The target was a cyclin-like domain-containing protein from a Nitrosopumilales archaeon.

Target sequence: MTYMSTRQLQQKEHMEKLLLEFATKLDIHDNHVIEKADNIFKQAFTNGLVKGRSVSTMICAAIYAACHLSNIPISLGDVCSACNTKRNDLGRCYRELVVELDLKITQSDSGEYIDKVINSLRSNMTNTKFNLIQQTKTSALVLVNKAKHNNLLDGRDPISSAATALYIACMMSSIDISQAEIARAVGIAPVTIRNHYKVFKQLLKK

Starting binder sequence: DPINFVPITDEIIERGRREAARQDPAFRGPWRETFRGKNLVVLRDGDRDIVVIALRDGGPVFAARNNELRSSSFTP

Predicted starting complex, target first:
Amino acid sequence: MTYMSTRQLQQKEHMEKLLLEFATKLDIHDNHVIEKADNIFKQAFTNGLVKGRSVSTMICAAIYAACHLSNIPISLGDVCSACNTKRNDLGRCYRELVVELDLKITQSDSGEYIDKVINSLRSNMTNTKFNLIQQTKTSALVLVNKAKHNNLLDGRDPISSAATALYIACMMSSIDISQAEIARAVGIAPVTIRNHYKVFKQLLKK
Amino acid sequence: DPINFVPITDEIIERGRREAARQDPAFRGPWRETFRGKNLVVLRDGDRDIVVIALRDGGPVFAARNNELRSSSFTP
């Protein structure tokens, strides 16, 4: 038999209301995604992962994780902008959730994640360059799918995987774009792309 | 530490076509070139794509299904 005190119920309800507020700021209205985010946050709370951390940042990380469990392409940059969270703190909280709660983040077989990365670059370039980058989508998608098939992307953030695949596709097409440029657009560190590049390099060697 | 890309050539493309068909007979074609970069080509037949990547030491041929590219088009 499990009982919760009045104070515990009030705290839980407050955290649920806060989670809904952030989901609304992110334009997330799917009840299945919201319920998944709430479940992830409650698991984090029960497992002591929130202790010593910002509750708001951990809630945002739970929403980010829930989106990717549902193949909804949201970036860390989107969350930072909508919820006024610090990128490094958000990224750290997300990685802790994935590892400590054993979240089974998978890569999408669709081009939605590649499109998200491409569209995140739109405001920083000419229409001509943007259209050229769009033509690399197929190559980027095939790289992600092949790396996924070879079990090289298990547990990796799907936005980071898509960003890295797009970088390589652009390089193969002689499109001038840097790792830092793509990383900034989606709110990840350039080292994340550099590390994922090594994974794709293994795939491209044989 | 960059990947050792080389320019794509018709010889490399034909080698890629043969390798794709070897991996899966359903990828025998006919293939239409839909995109060419400096170091790669994309070939399509229906909803199936192959990507041939030109590497100095030889390179893999990737085959995938990509129905979304046909429906999405490259227009904004």
């Amino acid at each position: 038999m499990t009982y919760m005190s009045t104070r515990q119920l009030q705290q839980k309800e407050h955290m649920e209301k806060l989670l809904l507020e952030f989901a609304t700021k992110l334009d997330i209205h799917d009840n299945h995604v919201i319920e998944k985010a709430d479940n992830i946050f409650k698991q984090a709370f029960t497992n002591g992962l929130v202790k010593g951390r910002s509750v708001s940042t951990m809630i945002c990380a739970a929403i980010y994780a829930a989106c990717h469990l549902s193949n909804i392409p949201i970036s860390l940059g989107d969350v930072c902008s909508a919820c006024n969270t610090k990128r490094n703190d958000l990224g750290r909280c997300y990685r802790e959730l994935v590892v400590e709660l054993d979240l089974k983040i998978t890569q999408s077989d669709s081009g939605e994640y590649i499109d998200k990365v491409i569209n995140s670059l739109r405001s920083n370039m000419t229409n001509t360059k943007f259209n050229l980058i769009q033509q690399t989508k197929t190559s980027a998608l095939v790289l992600v799918n092949k790396a996924k098939h070879n079990n090289l992307l298990d547990g990796r953030d799907p936005i980071s995987s898509a960003a890295t695949a797009l970088y390589i596709a652009c390089m193969m097409s002689s499109i001038d774009i840097s790792q830092a440029e793509i990383a900034r657009a989606v709110g990840i560190a350039p080292v994340t792309i550099r590390n994922h590049y090594k994974v794709f390099k293994q795939l491209l060697k044989k | 530490d960059p990947i050792n890309f080389v320019p794509i050539t018709d010889e490399i493309i034909e080698r890629g076509r043969r390798e794709a068909a070897r991996q899966d007979p359903a990828f025998r074609g006919p293939w239409r070139e839909t995109f060419r970069g400096k170091n790669l080509v994309v070939l399509r037949d229906g909803d199936r794509d192959i990507v041939v990547i030109a590497l100095r030491d030889g390179g893999p041929v990737f085959a995938a299904r990509n129905n979304e590219l046909r429906s999405s088009s490259f227009t904004p």

All structures and binding outcomes described here were computed by a prediction model, and none was measured.

Modelling of D1Q/F35R against the target placed it far below the starting design, with no reliable binding pose. The binder's D1 had formed a salt bridge with target K201, and its F35 had rested against target Q135 and S173. Glutamine removed a charge pair and arginine replaced a ring with a flexible cation, so either could have been responsible.

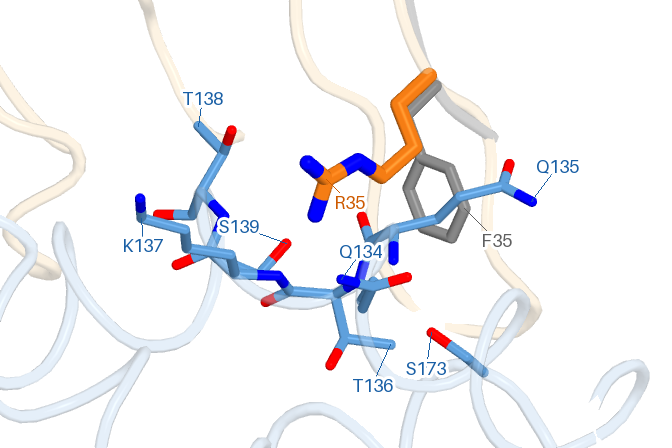
F35R laid onto the earlier pose near Q135, T136 and S173, with the old side chain gray, the new one orange and target residues blue. Throughout, dashed lines are the polar contacts of just the one model drawn; the discussion ignores those that don't recur across predictions.

According to the prediction, the K38I variant bound far worse than the working design, still the starting sequence. The binder's loop residue K38 had made a backbone-to-backbone hydrogen bond with target M172, and the mutant could not be placed with confidence. Isoleucine has the same backbone groups, but its branched side chain may have disfavored the loop shape that presented them.

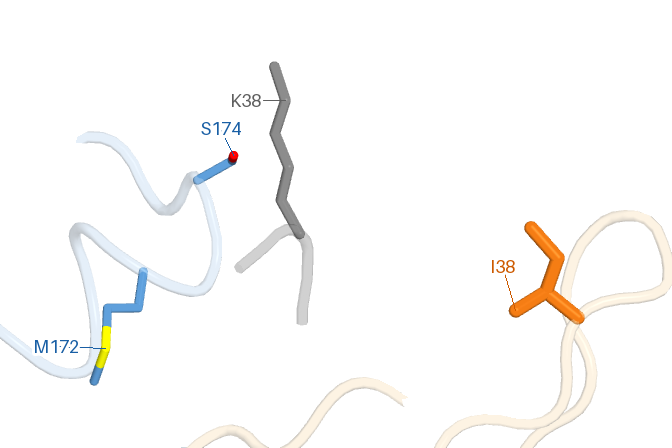
K38I laid onto the earlier pose beside target M172 and S174.

As I read the model, V42L was a large loss for binding. On the binder's second strand, V42 had only grazed target T138 and S139, yet leucine left no dependable pose. Such light contacts did not explain this, though valine generally suits a strand better.

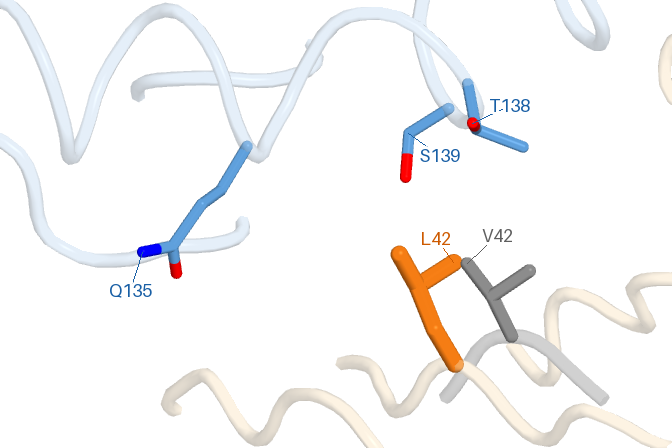
V42L with target Q135, T138 and S139.

In mutant N39H/F62M, predicted binding was sharply diminished. The binder's N39 had lain against target M172 and shared a backbone hydrogen bond with it, while F62, on the fourth strand, had covered target V142, K146, L203 and L204. No convincing complex emerged. Losing that broad aromatic surface was a plausible cause, but so was disturbing the loop.

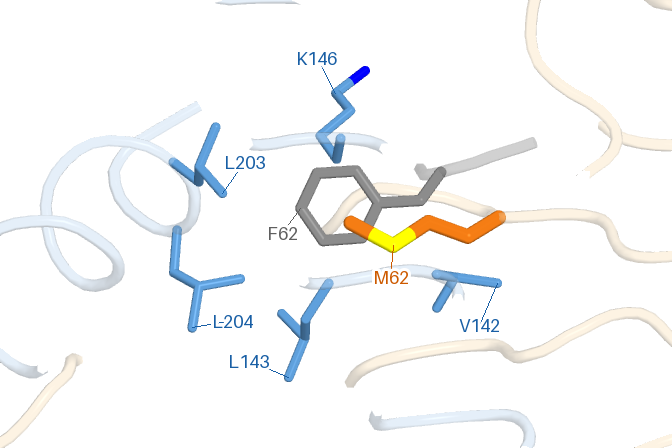
F62M with target V142, K146, L203 and L204.

Variant Q23R/V52T behaved in the model as a severely compromised binder, without a trustworthy pose. Neither Q23, in the binder's first helix, nor V52, on its third strand, had touched the target consistently. The contacts offered no explanation, although an effect on the binder's own fold was possible.

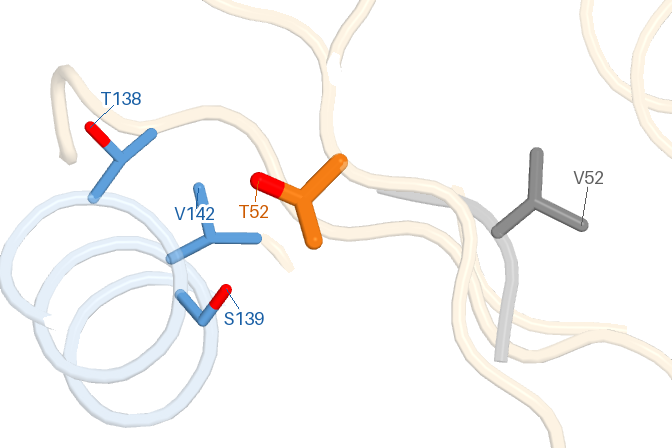
V52T laid onto the earlier pose, with target T138, S139 and V142.

The calculation placed I3P far below the working design. The binder's I3 had nestled against target Y197, K201 and L204 and made a backbone hydrogen bond to Y197. Proline has less nonpolar reach, lacks an amide hydrogen and restricts the backbone, any of which might explain why the pose became uncertain.

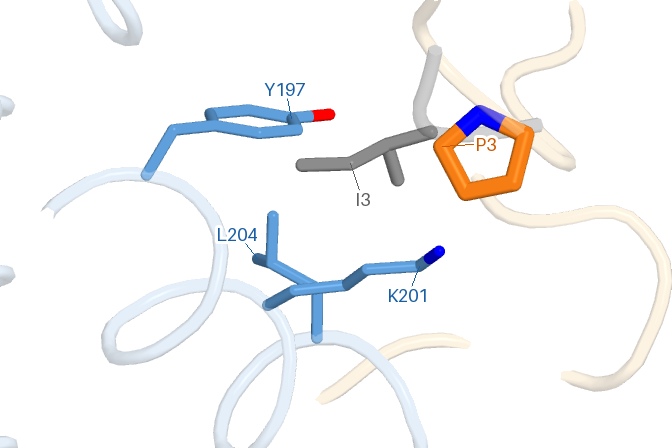
I3P with target Y197, K201 and L204.

According to the prediction, P60M bound better than the working design. On the binder's fourth strand, proline had only brushed target L203, whereas methionine lay against both L203 and L204. A longer, flexible nonpolar side chain probably suited these leucines. The pose also shifted: binder F35 reached target T136, R44 hydrogen-bonded to T138 and L69 met V142, while F62 left L203. P60M was carried forward.

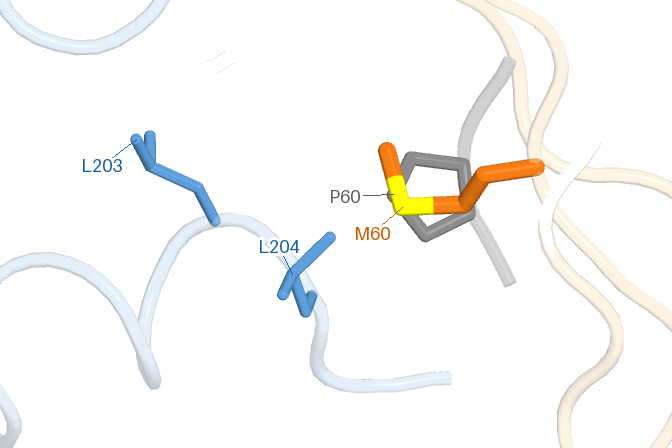
P60M with target L203 and L204.

I read F5Y/D49S as a large predicted loss for binding, with no pose to rely on. The binder's F5 had sat against target M171, M172 and L204, and D49 against target T138. A tyrosine hydroxyl could have been costly in so greasy a patch, but its effect could not be separated from shortening and neutralizing D49.

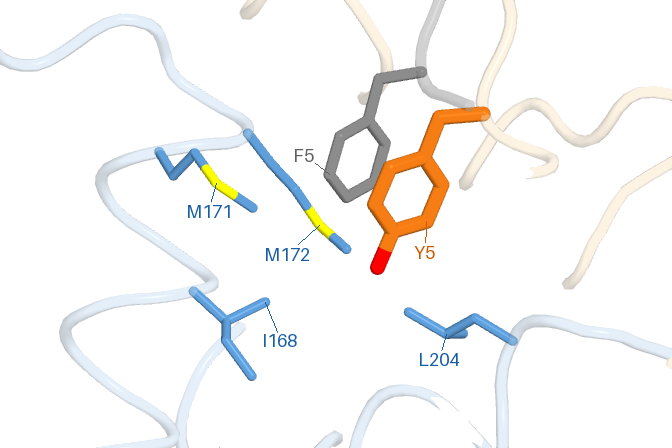
F5Y with target I168, M171, M172 and L204.

In mutant L40Q/S72D, computed binding was enhanced. On the binder's second strand, L40 had simply leaned on target M172. Glutamine kept that contact and added hydrogen bonds to target S139 and S173, so its amide seemed well matched to serines bordering a nonpolar patch. Position 72 made no lasting contact before or after, though a contribution could not be excluded. Binder I3 gained target I168 and V51 gained T138, while R44 lost its bond to T138. Both mutations entered the working design.

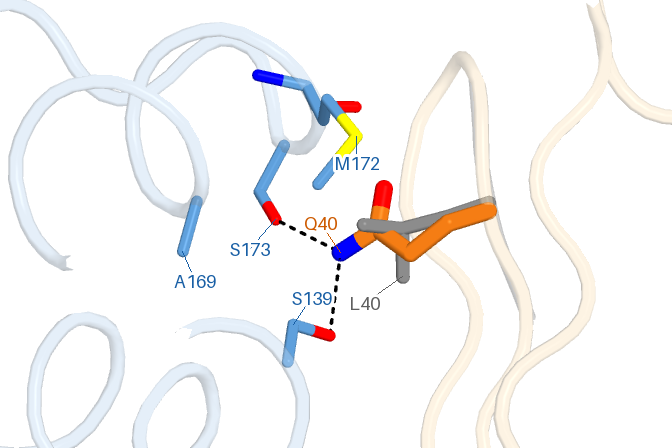
L40Q with target S139, A169, M172 and S173.

Variant I3D/F62Y was modelled as a much poorer binder than the working design. Binder D3 made a hydrogen bond to target Y197 and a salt bridge with K201, but gave up isoleucine's packing, including that with I168 and L204. Binder Y62 kept target V142 and K146 but lost L204, as did M60. Binder N4 gained a hydrogen bond to the target's L204 backbone, and D1 lost one to K201. I suspect the new polar contacts could not repay the lost hydrophobic cover, though neither mutation was isolated.

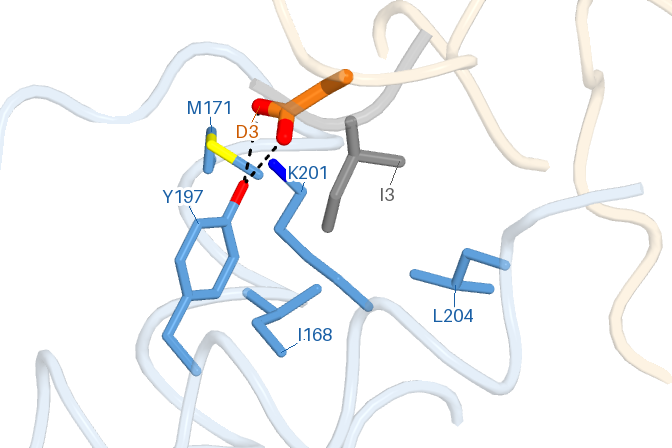
I3D with target I168, Y197, K201 and L204.

Modelling put G37M far below the working design, and no settled pose was found. The binder's G37 had lightly touched target M172 and S173, just ahead of the backbone bonds made by K38 and N39. The loop may have needed glycine's conformational freedom, or lacked room for a side chain.

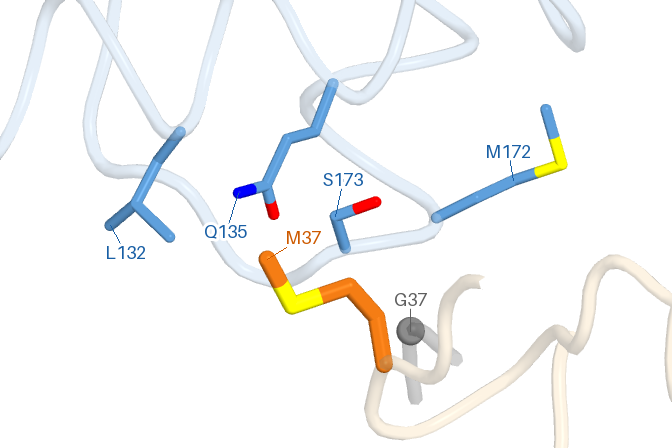
G37M with target Q135, M172 and S173.

According to the prediction, Q40Y/N67L bound much worse than the working design. Binder Y40 contacted target S139, M172 and S173 and retained the hydrogen bond to S173, but not the one to S139. Binder F35 lost target T136 and S173, and D49 lost T138, suggesting that the ring crowded its surroundings. However, loop position 67 also lost its faint contact with target H149, so the cause remained uncertain.

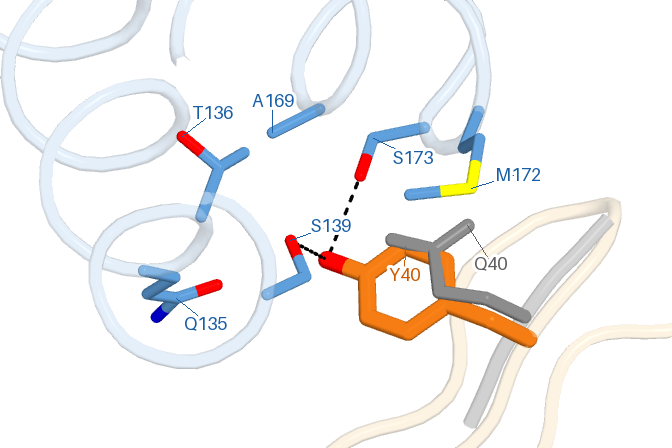
Q40Y with target S139, M172 and S173.

To my eye, D49Y/R65M was roughly neutral for predicted binding. Binder Y49 met target T138 as aspartate had, and position 65 stayed clear of the target. Binder M60 gained target K146 and F74 gained L204 and K205, but Q40 lost its bond to S139, V51 left T138 and F62 left L204. These changes apparently balanced, and the pair was not kept.

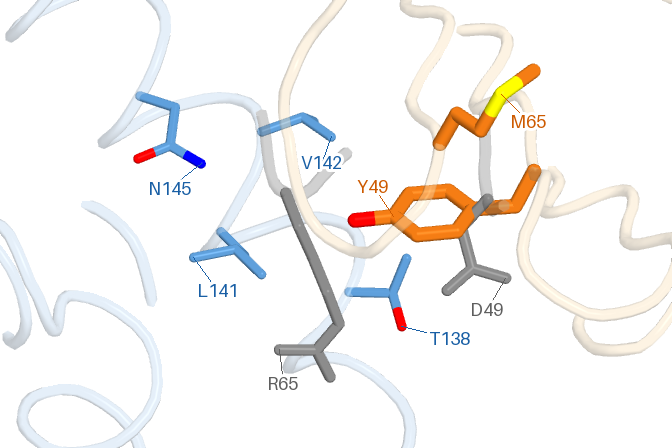
D49Y/R65M with target T138, L141, V142 and N145.

In mutant F35L, predicted binding was essentially preserved. On the binder's first strand, leucine retained target Q135 and T136 but lost S173. Binder Q40 gained a hydrogen bond to the target's A169 backbone, N67 reached L141 and F74 reached K205, while I3 left I168 and F62 left L204. An aromatic ring thus seemed dispensable here, but the working design kept F35.

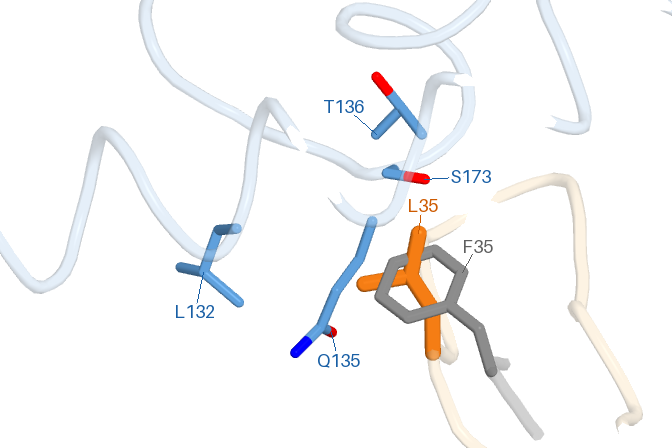
F35L with target Q135, T136 and S173.

Variant F35Y/R70L behaved in the model as an improved binder. Binder Y35 stayed against target Q135 and S173, gave up T136 and added a hydrogen bond to S173, a natural partner for a hydroxyl. Binder R70 had skimmed target K146, whereas leucine made no persistent contact, so relief of charge repulsion might also have helped. Binder R44 regained target T138, M60 met K146 and N67 met L141, while Q40 lost its S139 bond, V51 left T138 and F62 left L204. Both mutations were carried forward, with the credit undivided.

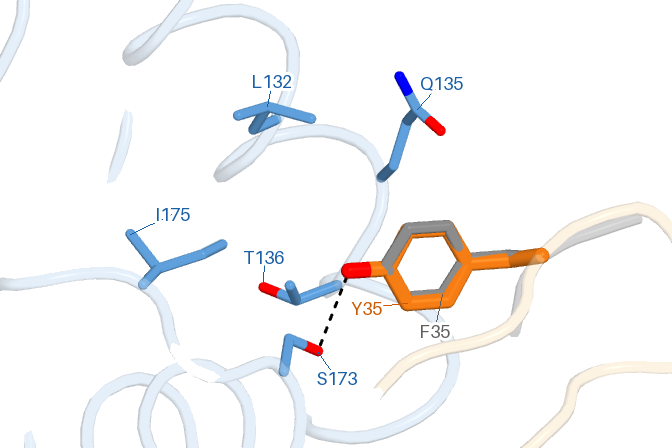
F35Y with target Q135, T136 and S173.

The prediction placed G37N/V42Y far below the working design, without a credible pose. Binder G37 had grazed target M172 and S173, and V42 had rested on target T138. Enlarging either had already been unfavorable alone, so both may have contributed.

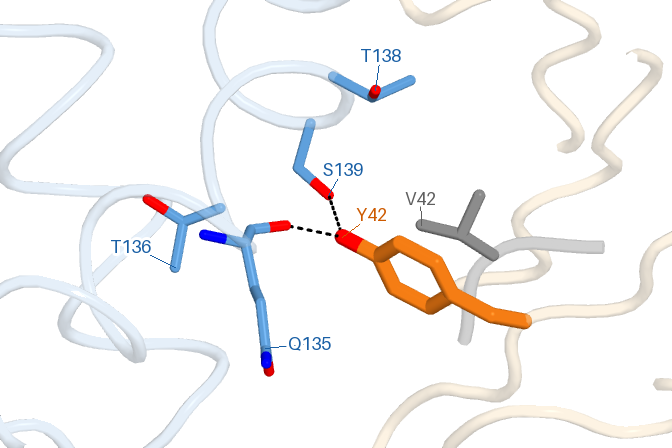
V42Y with target Q135, T138 and S139.

The best design combined F35Y/L40Q/P60M/R70L/S72D. It was predicted to bind far better than the start, with a confidently modelled interface.

Final binder sequence: DPINFVPITDEIIERGRREAARQDPAFRGPWRETYRGKNQVVLRDGDRDIVVIALRDGGMVFAARNNELLSDSFTP

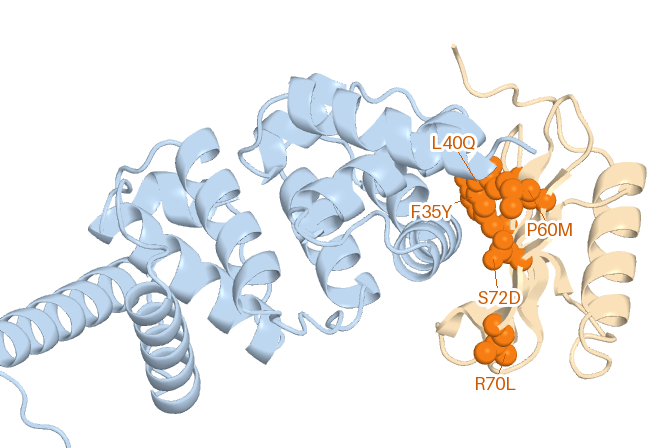
The final complex, with the target pale blue, the binder pale orange and the side chains that differ from the start as orange spheres.

Overall, the predictions favored nonpolar cover of the target's hydrophobic patches. Binder I3 covered target Y197, K201 and L204, F5 covered M171, M172 and L204, and I53 met M172. Binder V51, F62 and L69 gathered around target V142, and F74 lay against L204 through K206. A flexible methionine at binder position 60, ending against target K146 and L204, was the only gain traced to a single mutation.

At the polar margins, the favored design offered hydrogen bonds from Y35 and Q40 to target S173, and from R44 to target T138. Its acidic D1 and D72 paired with target K205 and K146, although the D72 bridge had not appeared when that mutation was introduced. The binder's G37, K38 and N39 loop held target M172 through backbone bonds and fared best unchanged.

The predictions argued against proline at binder position 3, methionine at 37, isoleucine at 38 and leucine at 42. More tentatively, since these came in pairs, they disfavored a charge at 3, arginine at 35, tyrosine at 40 or 42, and replacing the phenylalanines at 5 and 62.